# Swapping side chains on a nanobody against an ASCH protein

The target is an ASC-1-like (ASCH) protein from Actinomycetes: MNLYRRYFDLVAAGRKTVEVRVQYPSLRDLAAGRYLRFACGQDECLVRVVRVARYTSFEEMLDAEGPARVDPDASREEQLSSIRGIYGPEKEALGVLAIEIERVAA

The starting nanobody, numbered sequentially along its chain: QVQLQESGGGLVEAGGSLRLSCLGSGLTSSIIYTGWFRQAPGKEREFVASISRSGSSTNYADSVKGRFTISRDNAKNTVYLQMSSLKPEDTAVYYCAGLLRSGDQVWGQGTQVTVSS

The two are predicted to dock like this:
Amino acid sequence: MNLYRRYFDLVAAGRKTVEVRVQYPSLRDLAAGRYLRFACGQDECLVRVVRVARYTSFEEMLDAEGPARVDPDASREEQLSSIRGIYGPEKEALGVLAIEIERVAA
Amino acid sequence: QVQLQESGGGLVEAGGSLRLSCLGSGLTSSIIYTGWFRQAPGKEREFVASISRSGSSTNYADSVKGRFTISRDNAKNTVYLQMSSLKPEDTAVYYCAGLLRSGDQVWGQGTQVTVSS
């Protein structure tokens, strides 16, 4: 899965514990205990899925999960604007996934 | 197979500096993240610093921020830890560790750093 550098760094540092996606069919079977690879350019990191939660909107997801778990360096409003800038309203209508992750580290 | 070998440890006076090296050999392209860890006698091993494969992403433990710098030279398959403003509390065995793309970890044997007052 691709991440912008900012989010990749937060995941790799263990500061971002919730990743946000839309409910694409390819993510239908995502479940706790699975491993995910995040990529940014030539860099990659590995995480374990702890929990997957489904929401009808990005607002509902941020209120339920807590904005700091998604991005500890941004306000709720900044995060909402950024996420909606990435996906747009048609994609949000597919539904939202909150993926709780634990970095795999030494 | 991937192997890591630390070097550069030794005895240094407080306030001094040391540079540790972690030389990778074998299938080093399988390493996605490299870190330095340390363990003092009677204590748990603790995270010190980490660096991504490209070197573009780094992270530090709070206890070493501003004093230690992690870097890498991919042409030499080497990751460095530049330690400055050393304190007796930095005395430990320092380990280099790599996270493989498989999720497995590789560890070096460790190099002793002793900081005298």

All structures and binding effects here are computed rather than measured, and may be mistaken.

## 1. Position 33

The binder's Y33, in CDR1, rests against the target's helical F8 and A12. What does Y to D at position 33 do?

The swap is predicted to be very harmful, and no reliable binding pose emerges. A short, charged side chain probably cannot replace a ring against this nonpolar patch.

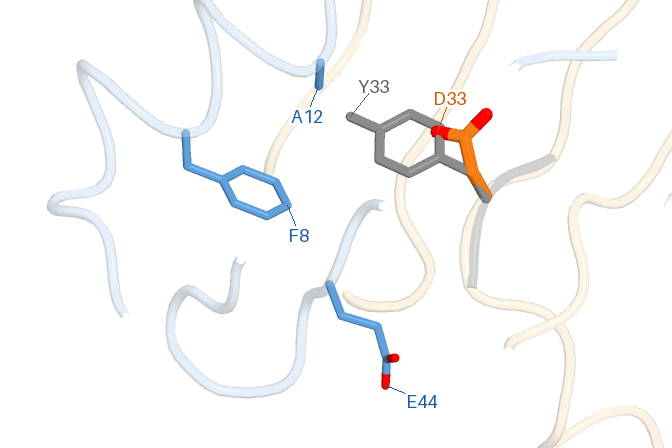
Y33D overlaid on the earlier pose near target F8 and A12, with the old side chain gray, the new orange and the target blue. Each close-up shows one of several predicted models, with close polar atoms joined by dashes; only those that persist from model to model count as bonds in the text.

## 2. Position 32

Next door, I32 lies against the target's strand residues E44 and C45. How does I to K at position 32 fare?

This candidate is far less likely to bind, by the model, and cannot be placed with confidence. Despite the nearby acid, isoleucine's shape seems to matter more than a complementary charge.

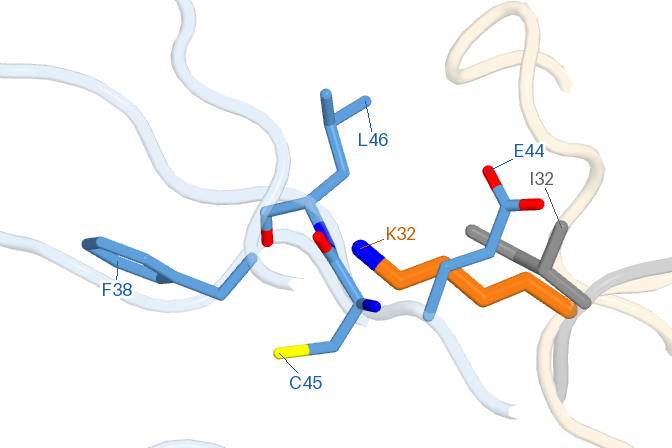
I32K overlaid on the earlier pose near target E44 and C45.

## 3. Positions 57 and 102

In CDR2, S57 hydrogen-bonds to target R5 and D9, while S102 in CDR3 grazes target R37. What follows from S to T at position 57 with S to F at position 102?

The pair is predicted to be very harmful, leaving no dependable pose. Either addition of bulk could crowd the interface.

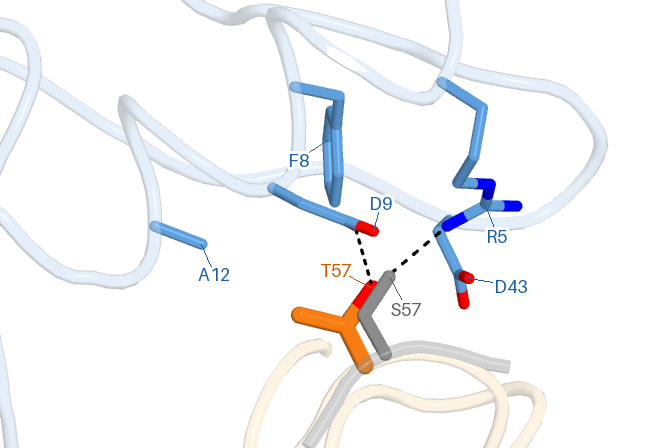
S57T near target R5 and D9.

## 4. Position 54

S54, in CDR2, hydrogen-bonds to target D43 through both backbone and side chain. What about S to T at position 54?

The swap is predicted to be helpful, and this candidate becomes the running best. T54 keeps both bonds and packs against target Q42 and D43, while the binder's L99 gains contact with target A105. The added methyl probably improves the fit without sacrificing the hydroxyl.

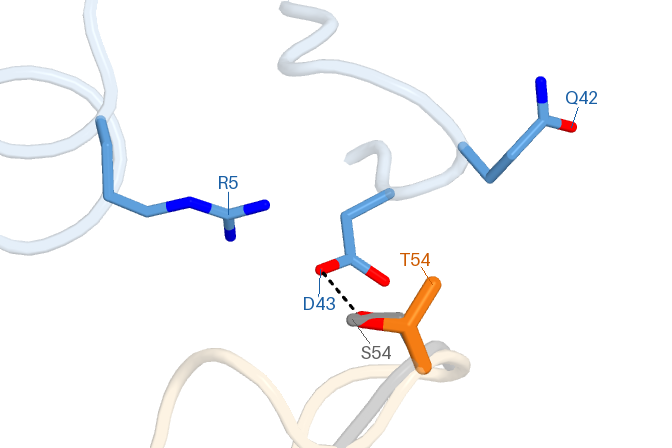
S54T beside target Q42 and D43.

## 5. Position 33

Can Q stand in for the ring that covers target F8 and A12, with Y to Q at position 33?

By the model, this candidate is less likely to bind than the running best. Q33 only brushes target A12, A105 and A106, and the binder's L99 loses target A105. A slender, polar side chain apparently leaves the helix poorly covered.

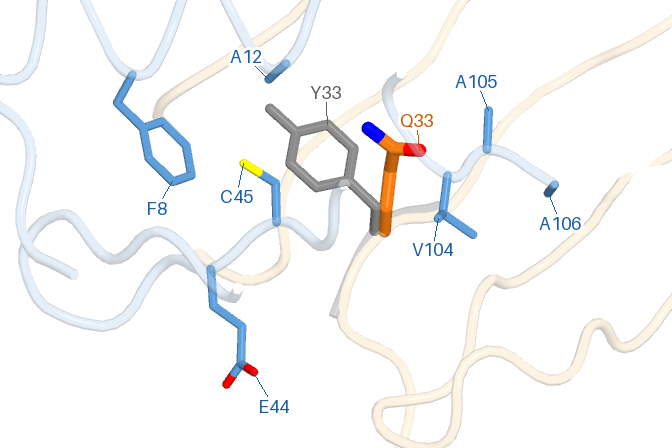
Q in place of Y33, with target F8, A12, A105 and A106.

## 6. Position 53

R53, in CDR2, hydrogen-bonds to target Q42's backbone, bonds to D43 through its own backbone, and forms a salt bridge with E44. What comes of R to W at position 53?

The prediction is of great harm, with no convincing pose. A rigid, uncharged ring plausibly suits this acidic stretch poorly.

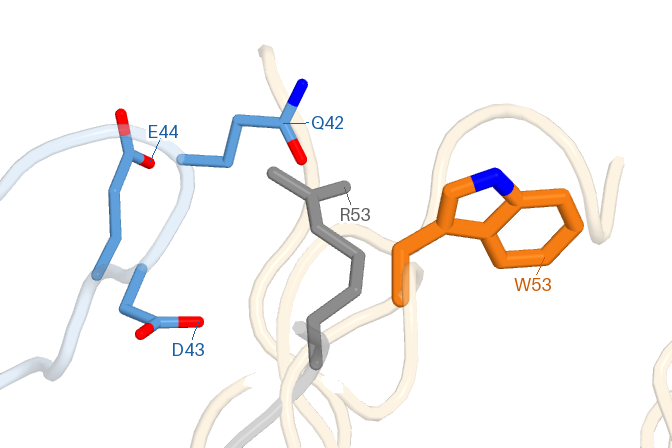
R53W near target Q42, D43 and E44.

## 7. Position 103

G103, in CDR3, makes only glancing contact with target L46 and V104. How does the interface take G to W at position 103?

The candidate is much less likely to bind, by the model, and its placement is uncertain. There may be no room for a ring, or the loop may need glycine's flexibility.

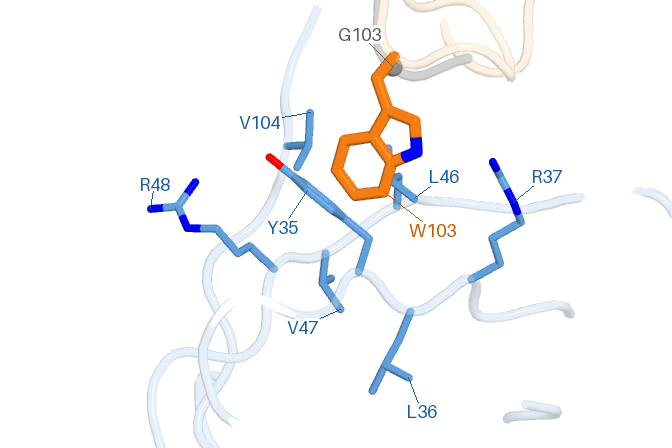
G103W overlaid on the earlier pose near target L46 and V104.

## 8. Position 105

The binder's Q105, in CDR3, hydrogen-bonds to target A105's backbone and leans on A106. What is the effect of Q to V at position 105?

It is predicted to be severely harmful, and no trustworthy pose remains. Valine is shorter and has no amide, so it probably forfeits this hold on the target's tail.

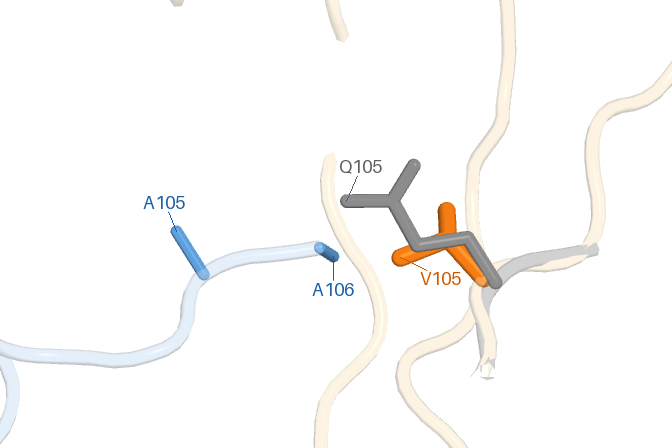
Binder Q105V overlaid on the earlier pose near target A105 and A106.

## 9. Position 54

T54 packs against target Q42 and D43 and hydrogen-bonds to the latter. What happens with T to V at position 54?

By the model, the candidate is far less likely to bind, with no settled pose. Valine has nearly threonine's shape but lacks its hydroxyl, which points to the side-chain bond with D43 as important.

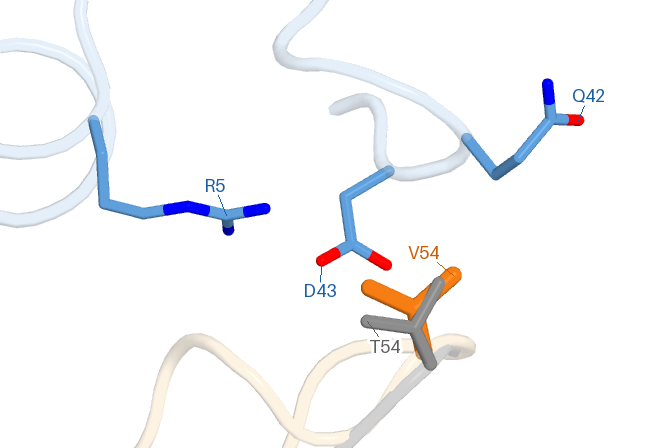
T54V overlaid on the earlier pose near target Q42 and D43.

## 10. Positions 32 and 99

I32 contacts target E44 and C45, and L99 in CDR3 lies along the tail at V104 to A106. How do I to V at position 32 and L to F at position 99 work together?

They are predicted to be very harmful, yielding no reliable pose. Both stay hydrophobic, so size may be the problem, though neither can be singled out.

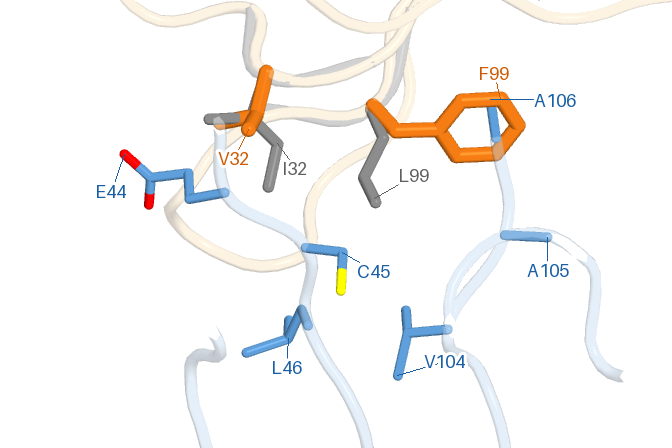
I32V and L99F overlaid on the earlier pose near target E44, C45 and V104 to A106.

## 11. Positions 53 and 56

R53 engages target Q42, D43 and E44, whereas S56, also in CDR2, hardly reaches R5 and D43. What of R to K at position 53 with S to Q at position 56?

This candidate is more likely to bind, by the model, and takes over as the running best, carrying T54 along. K53 retains only its backbone bond to D43, but Q56 packs against target R5 and hydrogen-bonds to it. Glutamine's reach may outweigh the lost salt bridge, although the swaps are not tested separately.

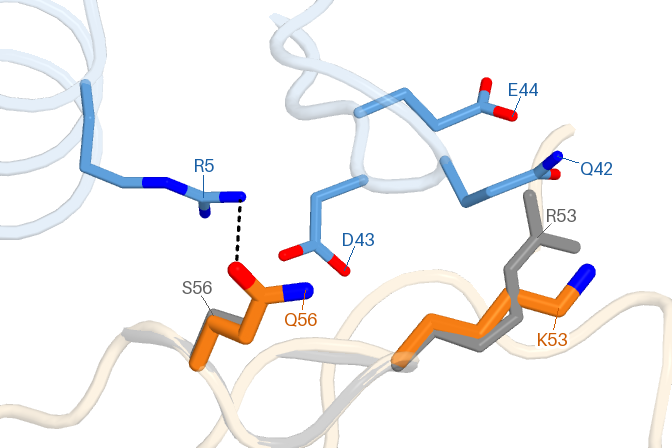
R53K and S56Q with target R5, Q42, D43 and E44.

## 12. Positions 53 and 54

K53 and T54 both bond to target D43, and T54 also packs against it and Q42. What if Q56 stays while we make K to R at position 53 and T to S at position 54?

Restoring these starting residues is predicted to be harmful. R53 regains the salt bridge to target E44, but S54 lacks threonine's packing, and Q56 loses its hydrogen bond to target R5. The bridge apparently does not repay those losses.

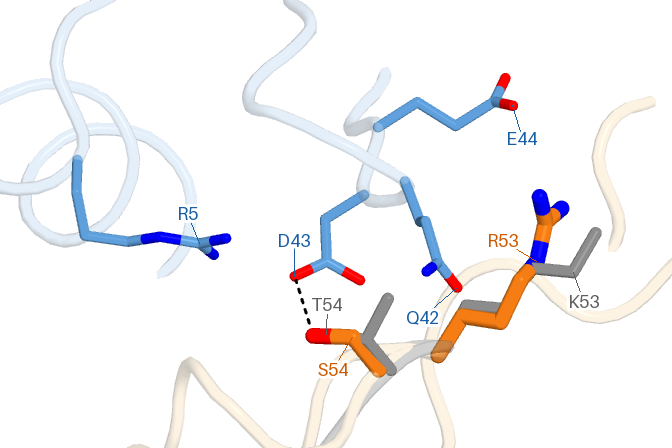
K53R and T54S with target R5, Q42, D43 and E44.

## 13. Positions 54 and 103

T54 holds target Q42 and D43, and G103 skims L46 and V104. Where do T to M at position 54 and G to D at position 103 lead?

The candidate is much less likely to bind, by the model, and finds no dependable pose. Methionine lacks the hydroxyl, and aspartate brings charge toward nonpolar residues; either could be responsible.

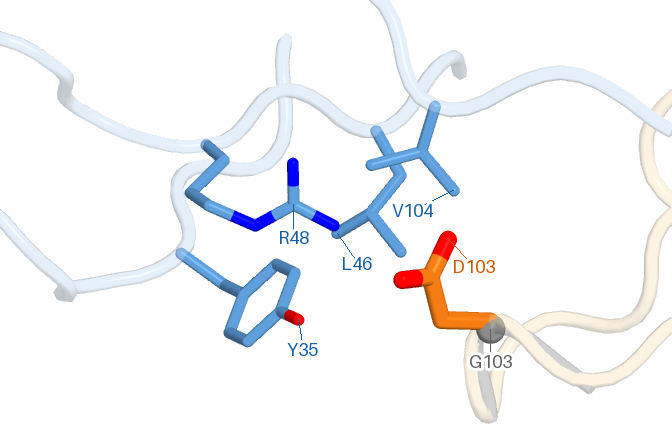
G103D overlaid on the earlier pose near target L46 and V104.

## 14. Position 99

L99 sits against target V104 and A105. What does L to W at position 99 bring?

Great harm is predicted, with no credible pose. As with the earlier phenylalanine, a ring may be too bulky beside the tail.

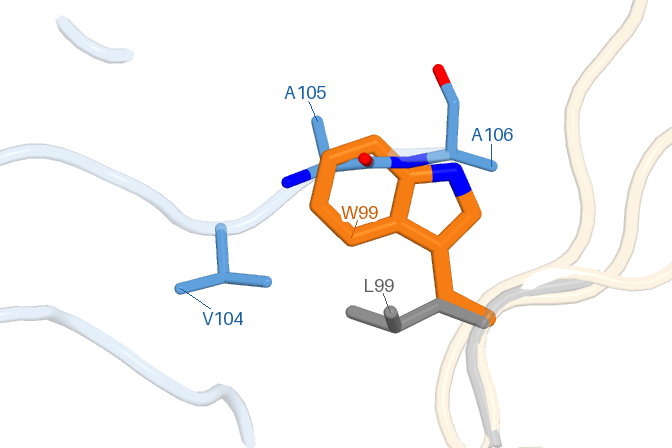
L99W overlaid on the earlier pose near target V104, A105 and A106.

## 15. Position 32

I32 packs against target E44 and C45. How does its isomer do, with I to L at position 32?

By the model, this candidate is far less likely to bind. L32 keeps only E44. The binder's Y33 trades target F8 for C45, and its R101 stops packing on E44. Isoleucine's branching seems to keep neighboring contacts in place.

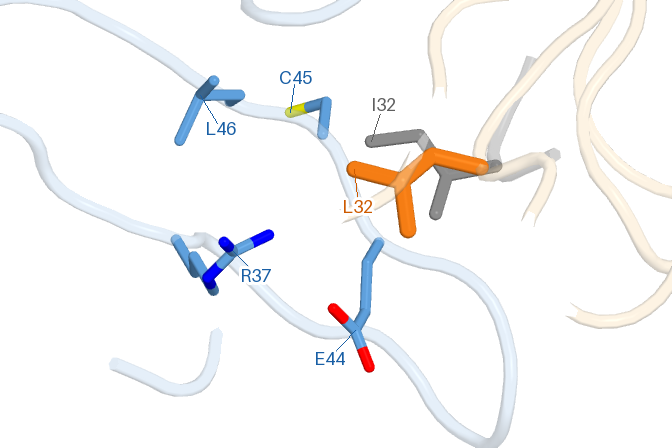
I32L beside target E44 and C45.

## 16. Positions 33 and 98

Y33 covers target F8 and A12, while G98 in CDR3 just grazes A106. What results from Y to R at position 33 with G to S at position 98?

The combination is predicted to be harmful. R33 merely brushes target A12 and A106, S98 makes no lasting contact, and the binder's Q56 and S57 lose their hydrogen bonds to target R5. Losing the ring again is a plausible cause, but S98 may contribute.

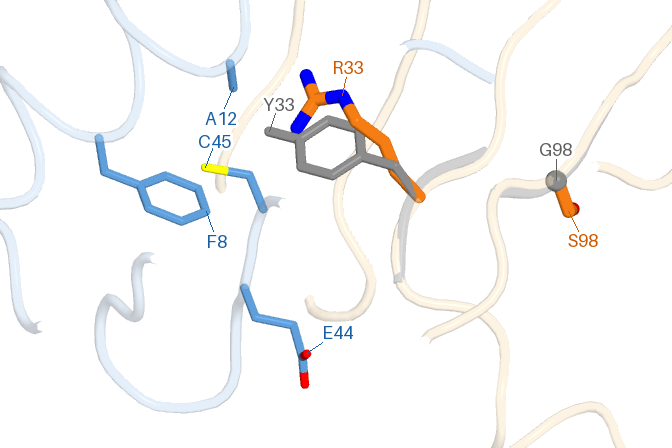
Y33R and G98S with target F8, A12, E44 and C45.

## What this target wants

Candidate 11 is the best overall, carrying K53, T54 and Q56. By the model, it is far more likely to bind than the start, with a moderately confident interface.

Its sequence is: QVQLQESGGGLVEAGGSLRLSCLGSGLTSSIIYTGWFRQAPGKEREFVASISKTGQSTNYADSVKGRFTISRDNAKNTVYLQMSSLKPEDTAVYYCAGLLRSGDQVWGQGTQVTVSS

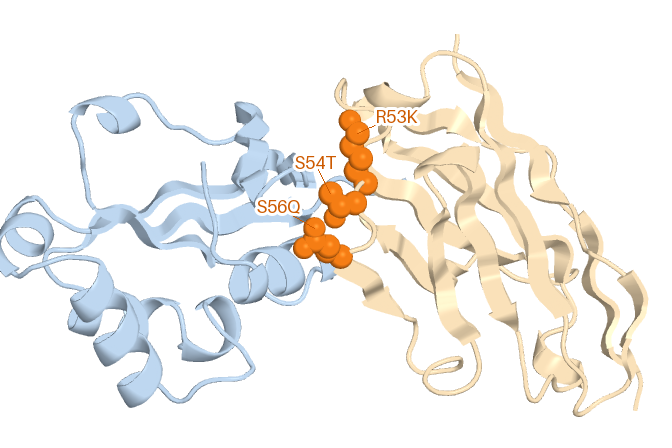
The final complex, target pale blue and binder pale orange, with side chains changed from the start as orange spheres.

In CDR1, the predictions favor isoleucine at 32 against target E44 and C45, and tyrosine's ring at 33 over F8 and A12. In CDR2, they favor a small hydroxyl-bearing residue at 54 for target D43, preferably threonine, and lysine at 53 together with glutamine at 56, which reaches target R5.

In CDR3, they favor leucine at 99 and glutamine at 105 along the target's tail, with glycine at 103. Other binder contacts persist without being tested alone: S52 with target D43, S57 with R5 and D9, N59 with A13, R101 with R37 and E44, and framework F37 and W107 with A106.

The predictions argue against large rings at 53, 99 and 103, charge at 32, losing the ring at 33, and removing the hydrogen-bonding groups at 54 and 105.